# Minibinder substitutions against an HDIG domain-containing protein

The target was an HDIG domain-containing protein from the DPANN group.

Target sequence: MISEKEAVELLRKHADSEESFQRVLAHARAVQRIAVRIARRVKGVDMGVIKIGSLLHDIGRFRCCPGKYSFKHGLIGAEMLRGEGLDKFADIAERHLGAGITKMDVKEQCMGLPERDFVPVTKEEKIITHADNLVKGDKEIGIKEAVERYRKEIGDETAGRVRKLWKDVERMMSQTI

Starting binder sequence: PTKKQRYMKGMSALFDIYTIYRTNKGKSEAELLALMAKHIQTASEVFQVSAEEVARLNMKALKSGDPENFKKLMEQFDAHYNNL

Predicted starting complex, target first:
């Protein structure tokens, strides 16, 4: 598994400017701090995957148009990471948007993505996806603000899925051996 | 399809045009336009703008080198669609 230094250099390799590199890195670090905090309270997670997956999850933003409809950055980032031989982190990247994008979402909303699920499955994927929802720019926000942001920007169904993901992560933290 | 579904299809096509441009560094304009062709046609149909004009507007914004110019173009297509 690559080191954190190697992951940061991979972001730099793909960045189109120093400014964009620093912006993506600052966001990734905020996500990493929250994901690590959560992961320490969850049994059976790979902390290395949490740390590196958080750093790499948004790499696709270097090839994706900025704006409110940039939901393709997950798949774009996954393709970049698979090109580097980093399949586990590619899976994290393509599954990290909101609470995931289902095959039905792709079809019914004409999203222009392959017609399959892009939904977090593993504990690490769920923790990183949830942590990402708690970050705006490089600042942590509360779960109520995160859910309300999704409700206003996308809709009630997505907000509900984000709340359900939060509950799933909370259950992981309450479990014992 | 609903007005929202047509909108999403058109905006998705514009995003794909952007990604094709950023991924295919070093290709000629003719090669880039060939790769973009189906997305240009989709945007043309959704936004009711000729394929030639869609191509011209997108290439002008992309060639500027500033991602904010493409974002502004996206906002113009958004506003145009709301008036259809």

Every structure and effect reported here came from computational prediction, not measurement.

## Design 1: Asp16Ile, Arg22Glu

Asp16Ile and Arg22Glu replaced binder residues that formed salt bridges with target Lys72 and target Asp16, respectively. With these substitutions, predicted binding suffered badly, and the starting binder remained the parent sequence. No reliable complex emerged, plausibly because both charge pairs were broken.

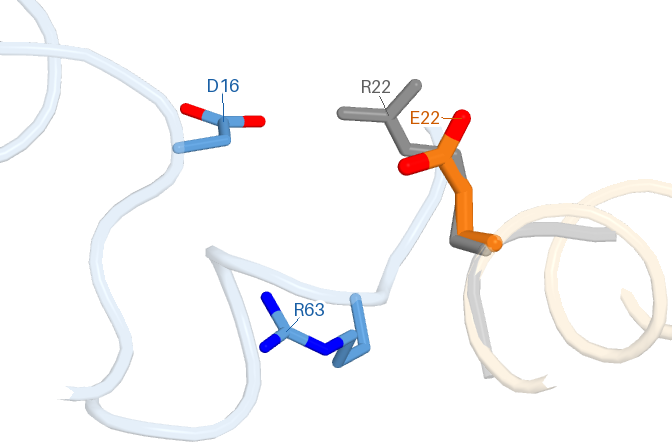
Arg22Glu is overlaid on the parent's pose near target Asp16 and Arg63, with the old side chain gray, the new one orange and target residues blue. Only one of the repeated predictions is pictured each time, with dashes for its possible hydrogen bonds; the description keeps to bonds found in a majority of the models.

## Design 2: Lys9Ile

Lys9Ile changed a helix 1 residue that only grazed target Cys110. The variant was predicted to associate far more readily and became the parent sequence. Isoleucine packed against that cysteine, whose largely nonpolar side chain probably suited a hydrophobic neighbour better than a charged one.

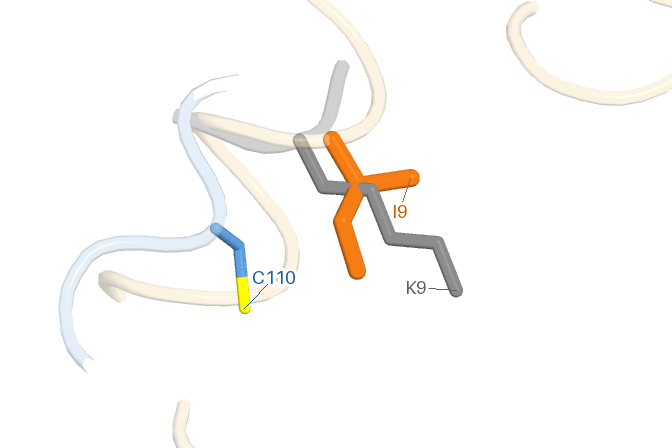
Lys9Ile is shown beside target Cys110.

## Design 3: Thr19Val, Lys71Ile

Thr19Val replaced a residue that hydrogen-bonded to the target's Arg63 backbone and touched Ile76; Lys71Ile, on helix 4, replaced one skimming target Cys65, Pro66 and Gly67. The pair seemed to leave predicted affinity about where it was, and the parent sequence stood. Valine met target Cys64 and isoleucine met Pro66, perhaps offsetting the lost hydrogen bond.

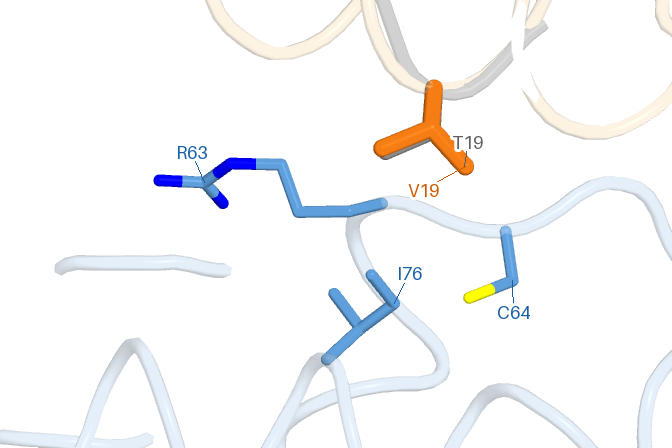
Thr19Val is shown with target Arg63, Cys64 and Ile76.

## Design 4: Ile9Leu, Ser12Met, Asp78Phe

Ile9Leu, Ser12Met and Asp78Phe altered residues that, respectively, rested on target Cys110, hydrogen-bonded to Lys72 and brushed Lys72's neighbourhood at Tyr69. Predicted binding suffered heavily, and none was kept. The binder could not be placed with confidence, leaving no contacts to identify the cause.

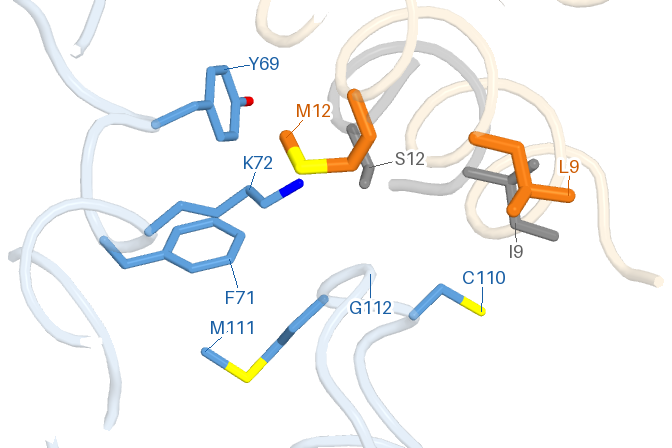
Ser12Met and Ile9Leu are shown near target Lys72, Cys110 and Met111.

## Design 5: Phe15Tyr, Thr23Gln

Phe15Tyr added a hydroxyl to a ring lying against target Tyr69 and Lys72, while Thr23Gln lengthened a residue grazing target Arg63. The variant was predicted to associate far less readily than the parent sequence and was dropped. Tyrosine bonded to the target backbone at Tyr69 and Ser70, but binder Thr19 lost its backbone hydrogen bond. The larger ring may have displaced helix 1.

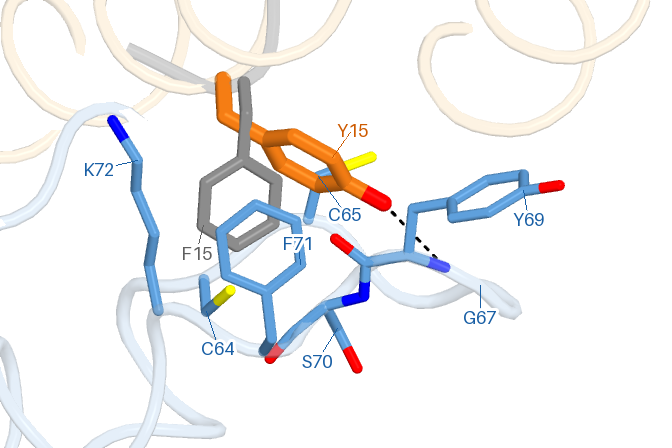
Phe15Tyr is shown with target Cys64, Cys65, Tyr69, Ser70 and Lys72.

## Design 6: Met8Ile, Met74Leu

Met8Ile changed a residue touching target Phe71, Gln109 and Cys110, and Met74Leu one touching target Cys65 and Tyr69. Together they appeared to leave predicted affinity far lower and were discarded. No dependable pose resulted; branched side chains possibly fitted one or both sites less well than flexible methionine.

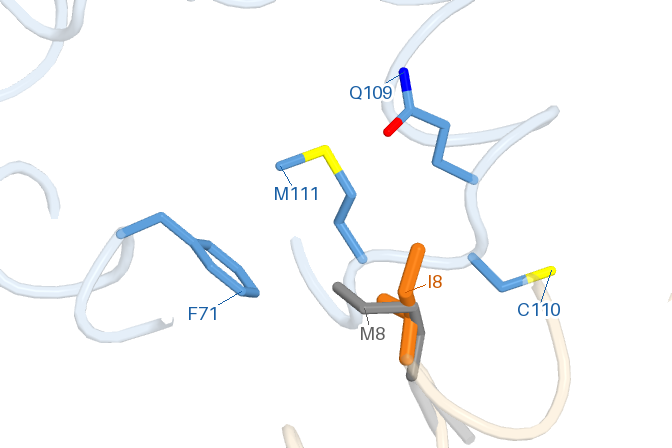
Met8Ile is shown among target Phe71, Gln109, Cys110 and Met111.

## Design 7: Met8Glu

Met8Glu placed a charge where methionine had contacted target Phe71, Gln109 and Cys110. Modelled binding suffered greatly, so the parent sequence stayed. Glutamate instead formed a salt bridge with target Lys68 and a hydrogen bond with Tyr69, while binder Gln5 and Thr19 lost their bonds to the target backbone. The new polar contacts apparently could not repay those losses and the abandoned packing.

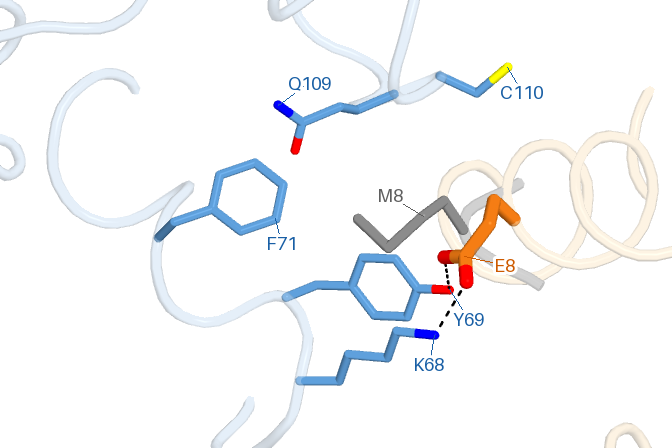
Met8Glu is shown with target Lys68, Tyr69, Phe71 and Cys110.

## Design 8: Thr23Asp

Thr23Asp altered a residue that scarcely reached target Arg63. This variant was computed to associate far less readily and was set aside. It gave no credible complex, and threonine's slight contact did not explain so large an effect.

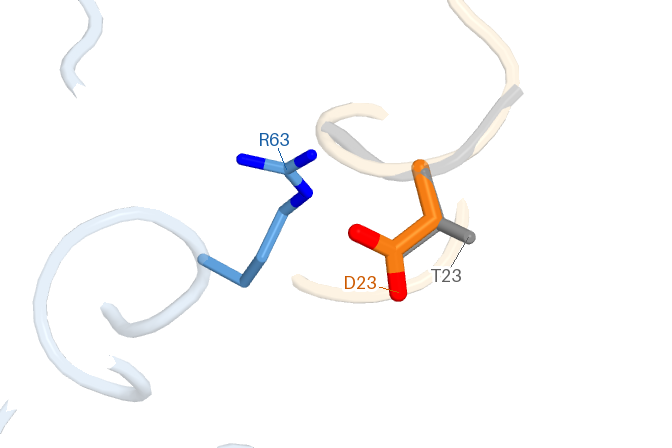
Thr23Asp is overlaid on the parent's pose beside target Arg63.

## Design 9: Phe15Ser, Arg22Met

Phe15Ser removed the ring against target Tyr69 and Lys72, and Arg22Met removed the salt bridge to target Asp16. The pair seemed to leave predicted affinity higher, and both entered the parent sequence. Serine made little contact, methionine preserved packing against target Asp16 and Arg63, and binder Tyr7 reached target Tyr69. Relief of crowding at position 15 was plausible, though neither substitution was tested alone.

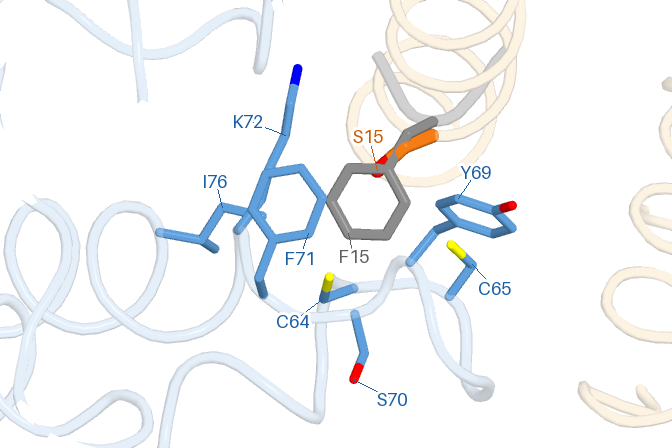
Phe15Ser is shown with target Cys64, Cys65, Tyr69 and Lys72.

## Design 10: Gln5Met, Tyr18Leu, Lys71Ala

Gln5Met, Tyr18Leu and Lys71Ala replaced residues that, respectively, hydrogen-bonded to the target's Glu108 backbone, covered Arg63 through Cys65 and touched Gly67. Predicted binding suffered sharply, and all three were dropped. The backbone bond vanished and leucine no longer reached target Arg63. These losses may have outweighed new contacts from binder Glu75 and Asp78 to target Tyr69.

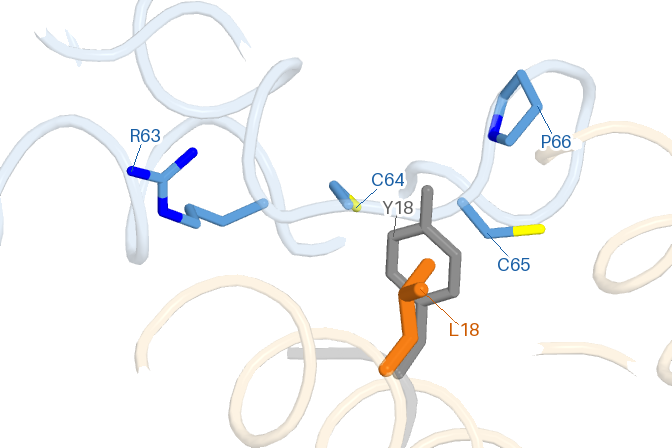
Tyr18Leu is shown along target Arg63 through Pro66.

## Design 11: Met8Ala, Lys71Arg, Asp78Glu

Met8Ala shortened the residue against target Phe71, Gln109 and Cys110, while Lys71Arg and Asp78Glu extended residues touching target Gly67 and grazing Tyr69, respectively. The variant was predicted to associate more readily and became the parent sequence. Alanine retained only target Cys110, arginine lay against Pro66, and glutamate formed a salt bridge with Lys68. Longer reach from helix 4 may have compensated for reduced packing at position 8.

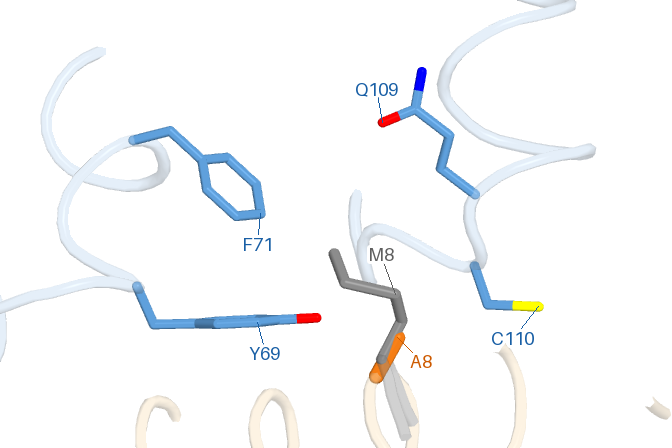
Met8Ala is shown with target Tyr69, Phe71, Gln109 and Cys110.

## Design 12: Ser12Asp, Thr23Arg

Ser12Asp changed a hydrogen-bond partner of target Lys72, and Thr23Arg a residue now resting on target Arg63. They appeared to leave computed affinity much lower and were not retained. Salt bridges formed with target Lys72 and Glu79, but binder Gln5, Ile9 and Arg71 lost contacts, suggesting that the charge pairs came at the expense of overall fit.

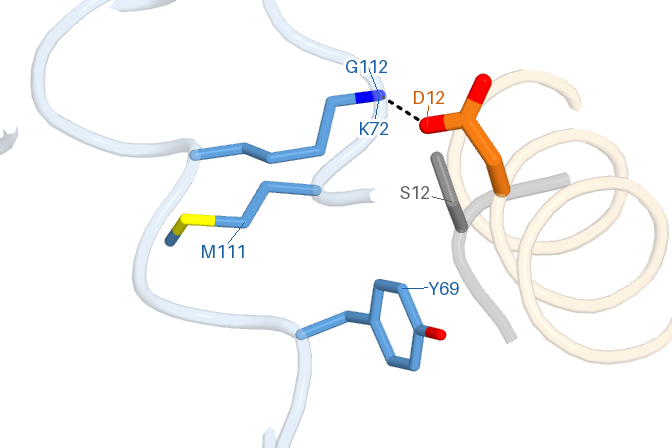
Ser12Asp is shown with target Tyr69, Lys72, Met111 and Gly112.

## Design 13: Ser15Trp

Ser15Trp put a large ring where serine had lightly brushed target Cys65, Tyr69 and Lys72. Predicted binding suffered severely, and serine stayed. Tryptophan packed into the target loop and bonded to its Cys65 backbone, yet binder Tyr18, Pro67 and Arg71 all lost target Pro66. Its bulk probably pushed the loop away.

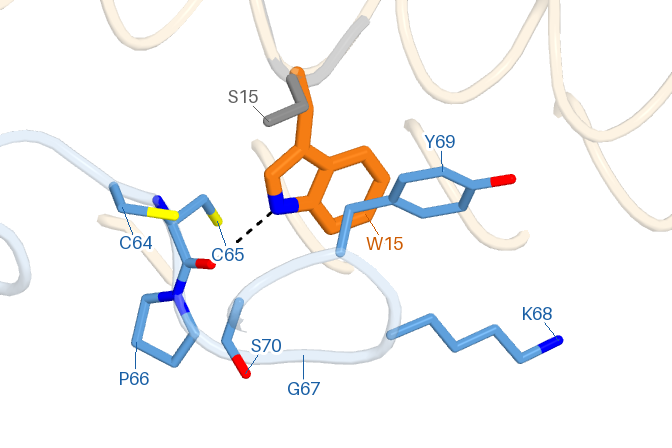
Ser15Trp is shown beside target Cys64 through Ser70.

## Design 14: Arg71Lys

Arg71Lys restored lysine at a position touching target Pro66. The variant was predicted to associate about as readily as the parent sequence, which was kept. Binder Tyr18 lost contact with that proline, but lysine maintained its own, suggesting that either long side chain could serve.

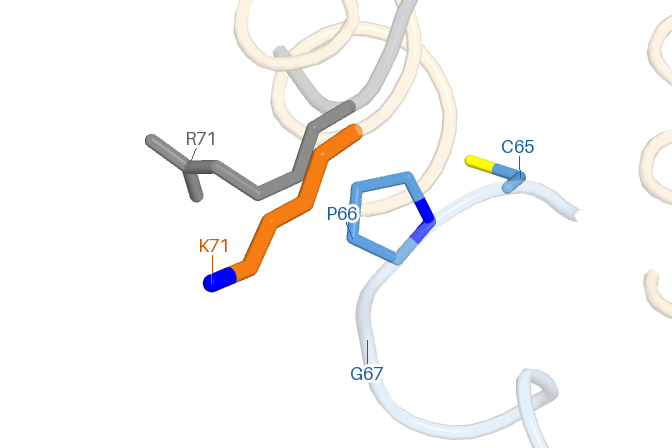
Arg71Lys is shown with target Cys65, Pro66 and Gly67.

## Design 15: Tyr7Leu, Ala8Met

Tyr7Leu replaced a residue grazing target Lys68, and Ala8Met restored methionine where alanine touched target Cys110. The pair seemed to leave predicted affinity higher and was carried forward. Leucine made little contact, while methionine settled against target Tyr69 and Phe71. Binder Ser12 gained a hydrogen bond to the target's Met111 backbone, and binder Glu78 one to target Tyr69. Packing against the aromatic rings probably helped, although leucine's share was not isolated.

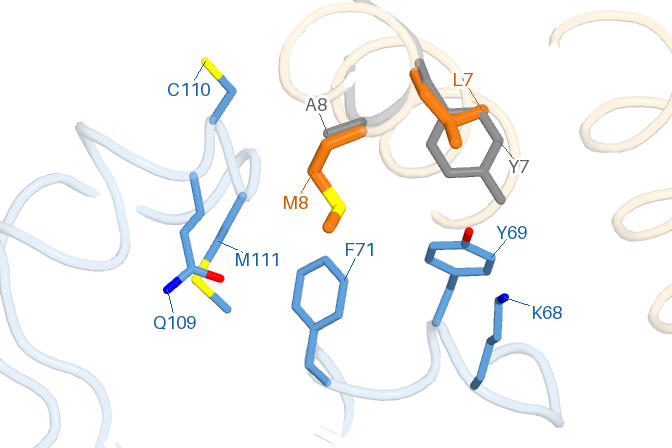
Ala8Met and Tyr7Leu are shown with target Lys68, Tyr69, Phe71 and Cys110.

## Design 16: Tyr18Gln, Pro67Tyr, Met74Tyr

Tyr18Gln, Pro67Tyr and Met74Tyr changed residues contacting, respectively, target Arg63 through Pro66, Pro66 alone, and Cys65 with Tyr69. Modelled binding suffered greatly, and the parent sequence stood. Binder Gln18 and Tyr67 gained hydrogen bonds, but Gln18 covered less of the target and binder Tyr74 found no stable partner. Poorer packing around the loop was a likely cause.

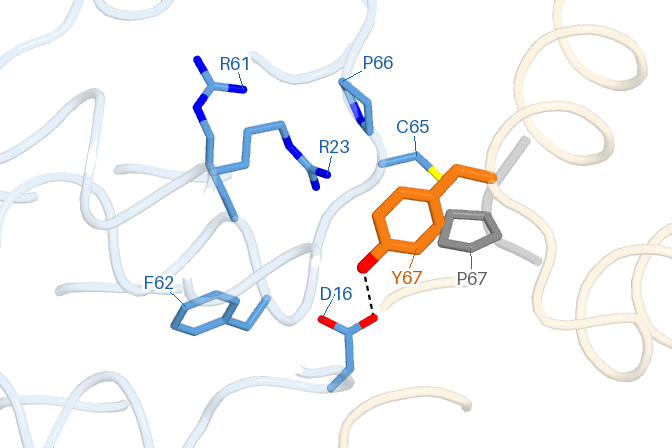
Pro67Tyr is shown near target Asp16, Cys65 and Pro66.

## Design 17: Met8Tyr, Ser12Asn

Met8Tyr replaced the residue against target Tyr69 and Phe71, and Ser12Asn the one bonded to target Lys72 and the Met111 backbone. The variant was predicted to associate less readily and was not adopted. Tyrosine additionally reached target Gln109 and Cys110; asparagine bonded to the target's Cys110 and Met111 backbone but lost Lys72. That loss, or crowding by larger side chains, may have been responsible.

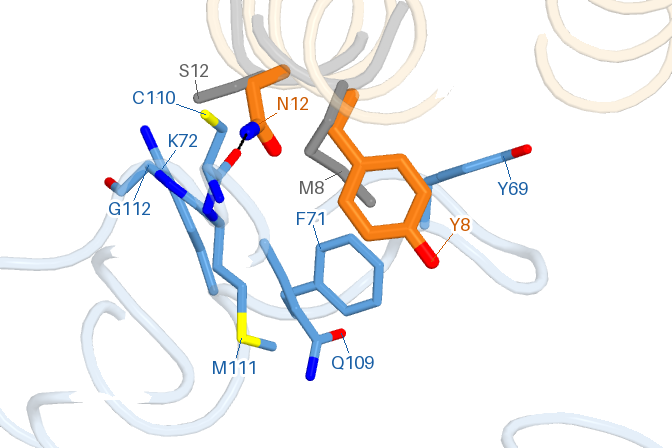
Met8Tyr and Ser12Asn are shown with target Tyr69, Phe71, Lys72, Cys110 and Met111.

## Final sequence and target preferences

Design 15 was the overall best, with predicted binding far stronger than the start. It carried Tyr7Leu, Lys9Ile, Phe15Ser, Arg22Met, Lys71Arg and Asp78Glu.

Final binder sequence: PTKKQRLMIGMSALSDIYTIYMTNKGKSEAELLALMAKHIQTASEVFQVSAEEVARLNMKALKSGDPENFRKLMEQFEAHYNNL

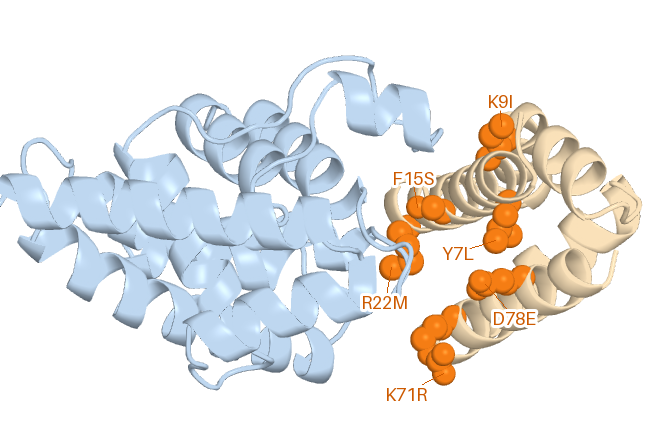
The final complex is shown with the target pale blue, the binder pale orange and side chains differing from the start as orange spheres.

The predictions favored a binder that held the target's Cys64 to Phe71 loop with helices 1 and 4. On helix 1, they favored hydrophobic Ile9 against target Cys110, the clearest single gain, and flexible Met8 against target Tyr69 and Phe71. The preferred arrangement also had a small residue at position 15, aromatic Tyr18 along the loop, and Met22 against target Asp16 and Arg63. Polar binder residues Gln5, Ser12 and Thr19 bonded to the target backbone, while binder Ser12 and Asp16 engaged target Lys72. On helix 4, binder Pro67, Phe70, Met74 and arginine or lysine at 71 packed around target Cys65 and Pro66, and acidic Glu78 reached target Lys68 and Tyr69.

The predictions disfavored glutamate at binder position 8, tryptophan at 15 and aspartate at 23, each tested alone. Replacing binder Ser12, Tyr18 or Met74 also fared poorly, though always alongside other substitutions. New salt bridges and hydrogen bonds seldom improved predicted binding when established contacts were lost around them.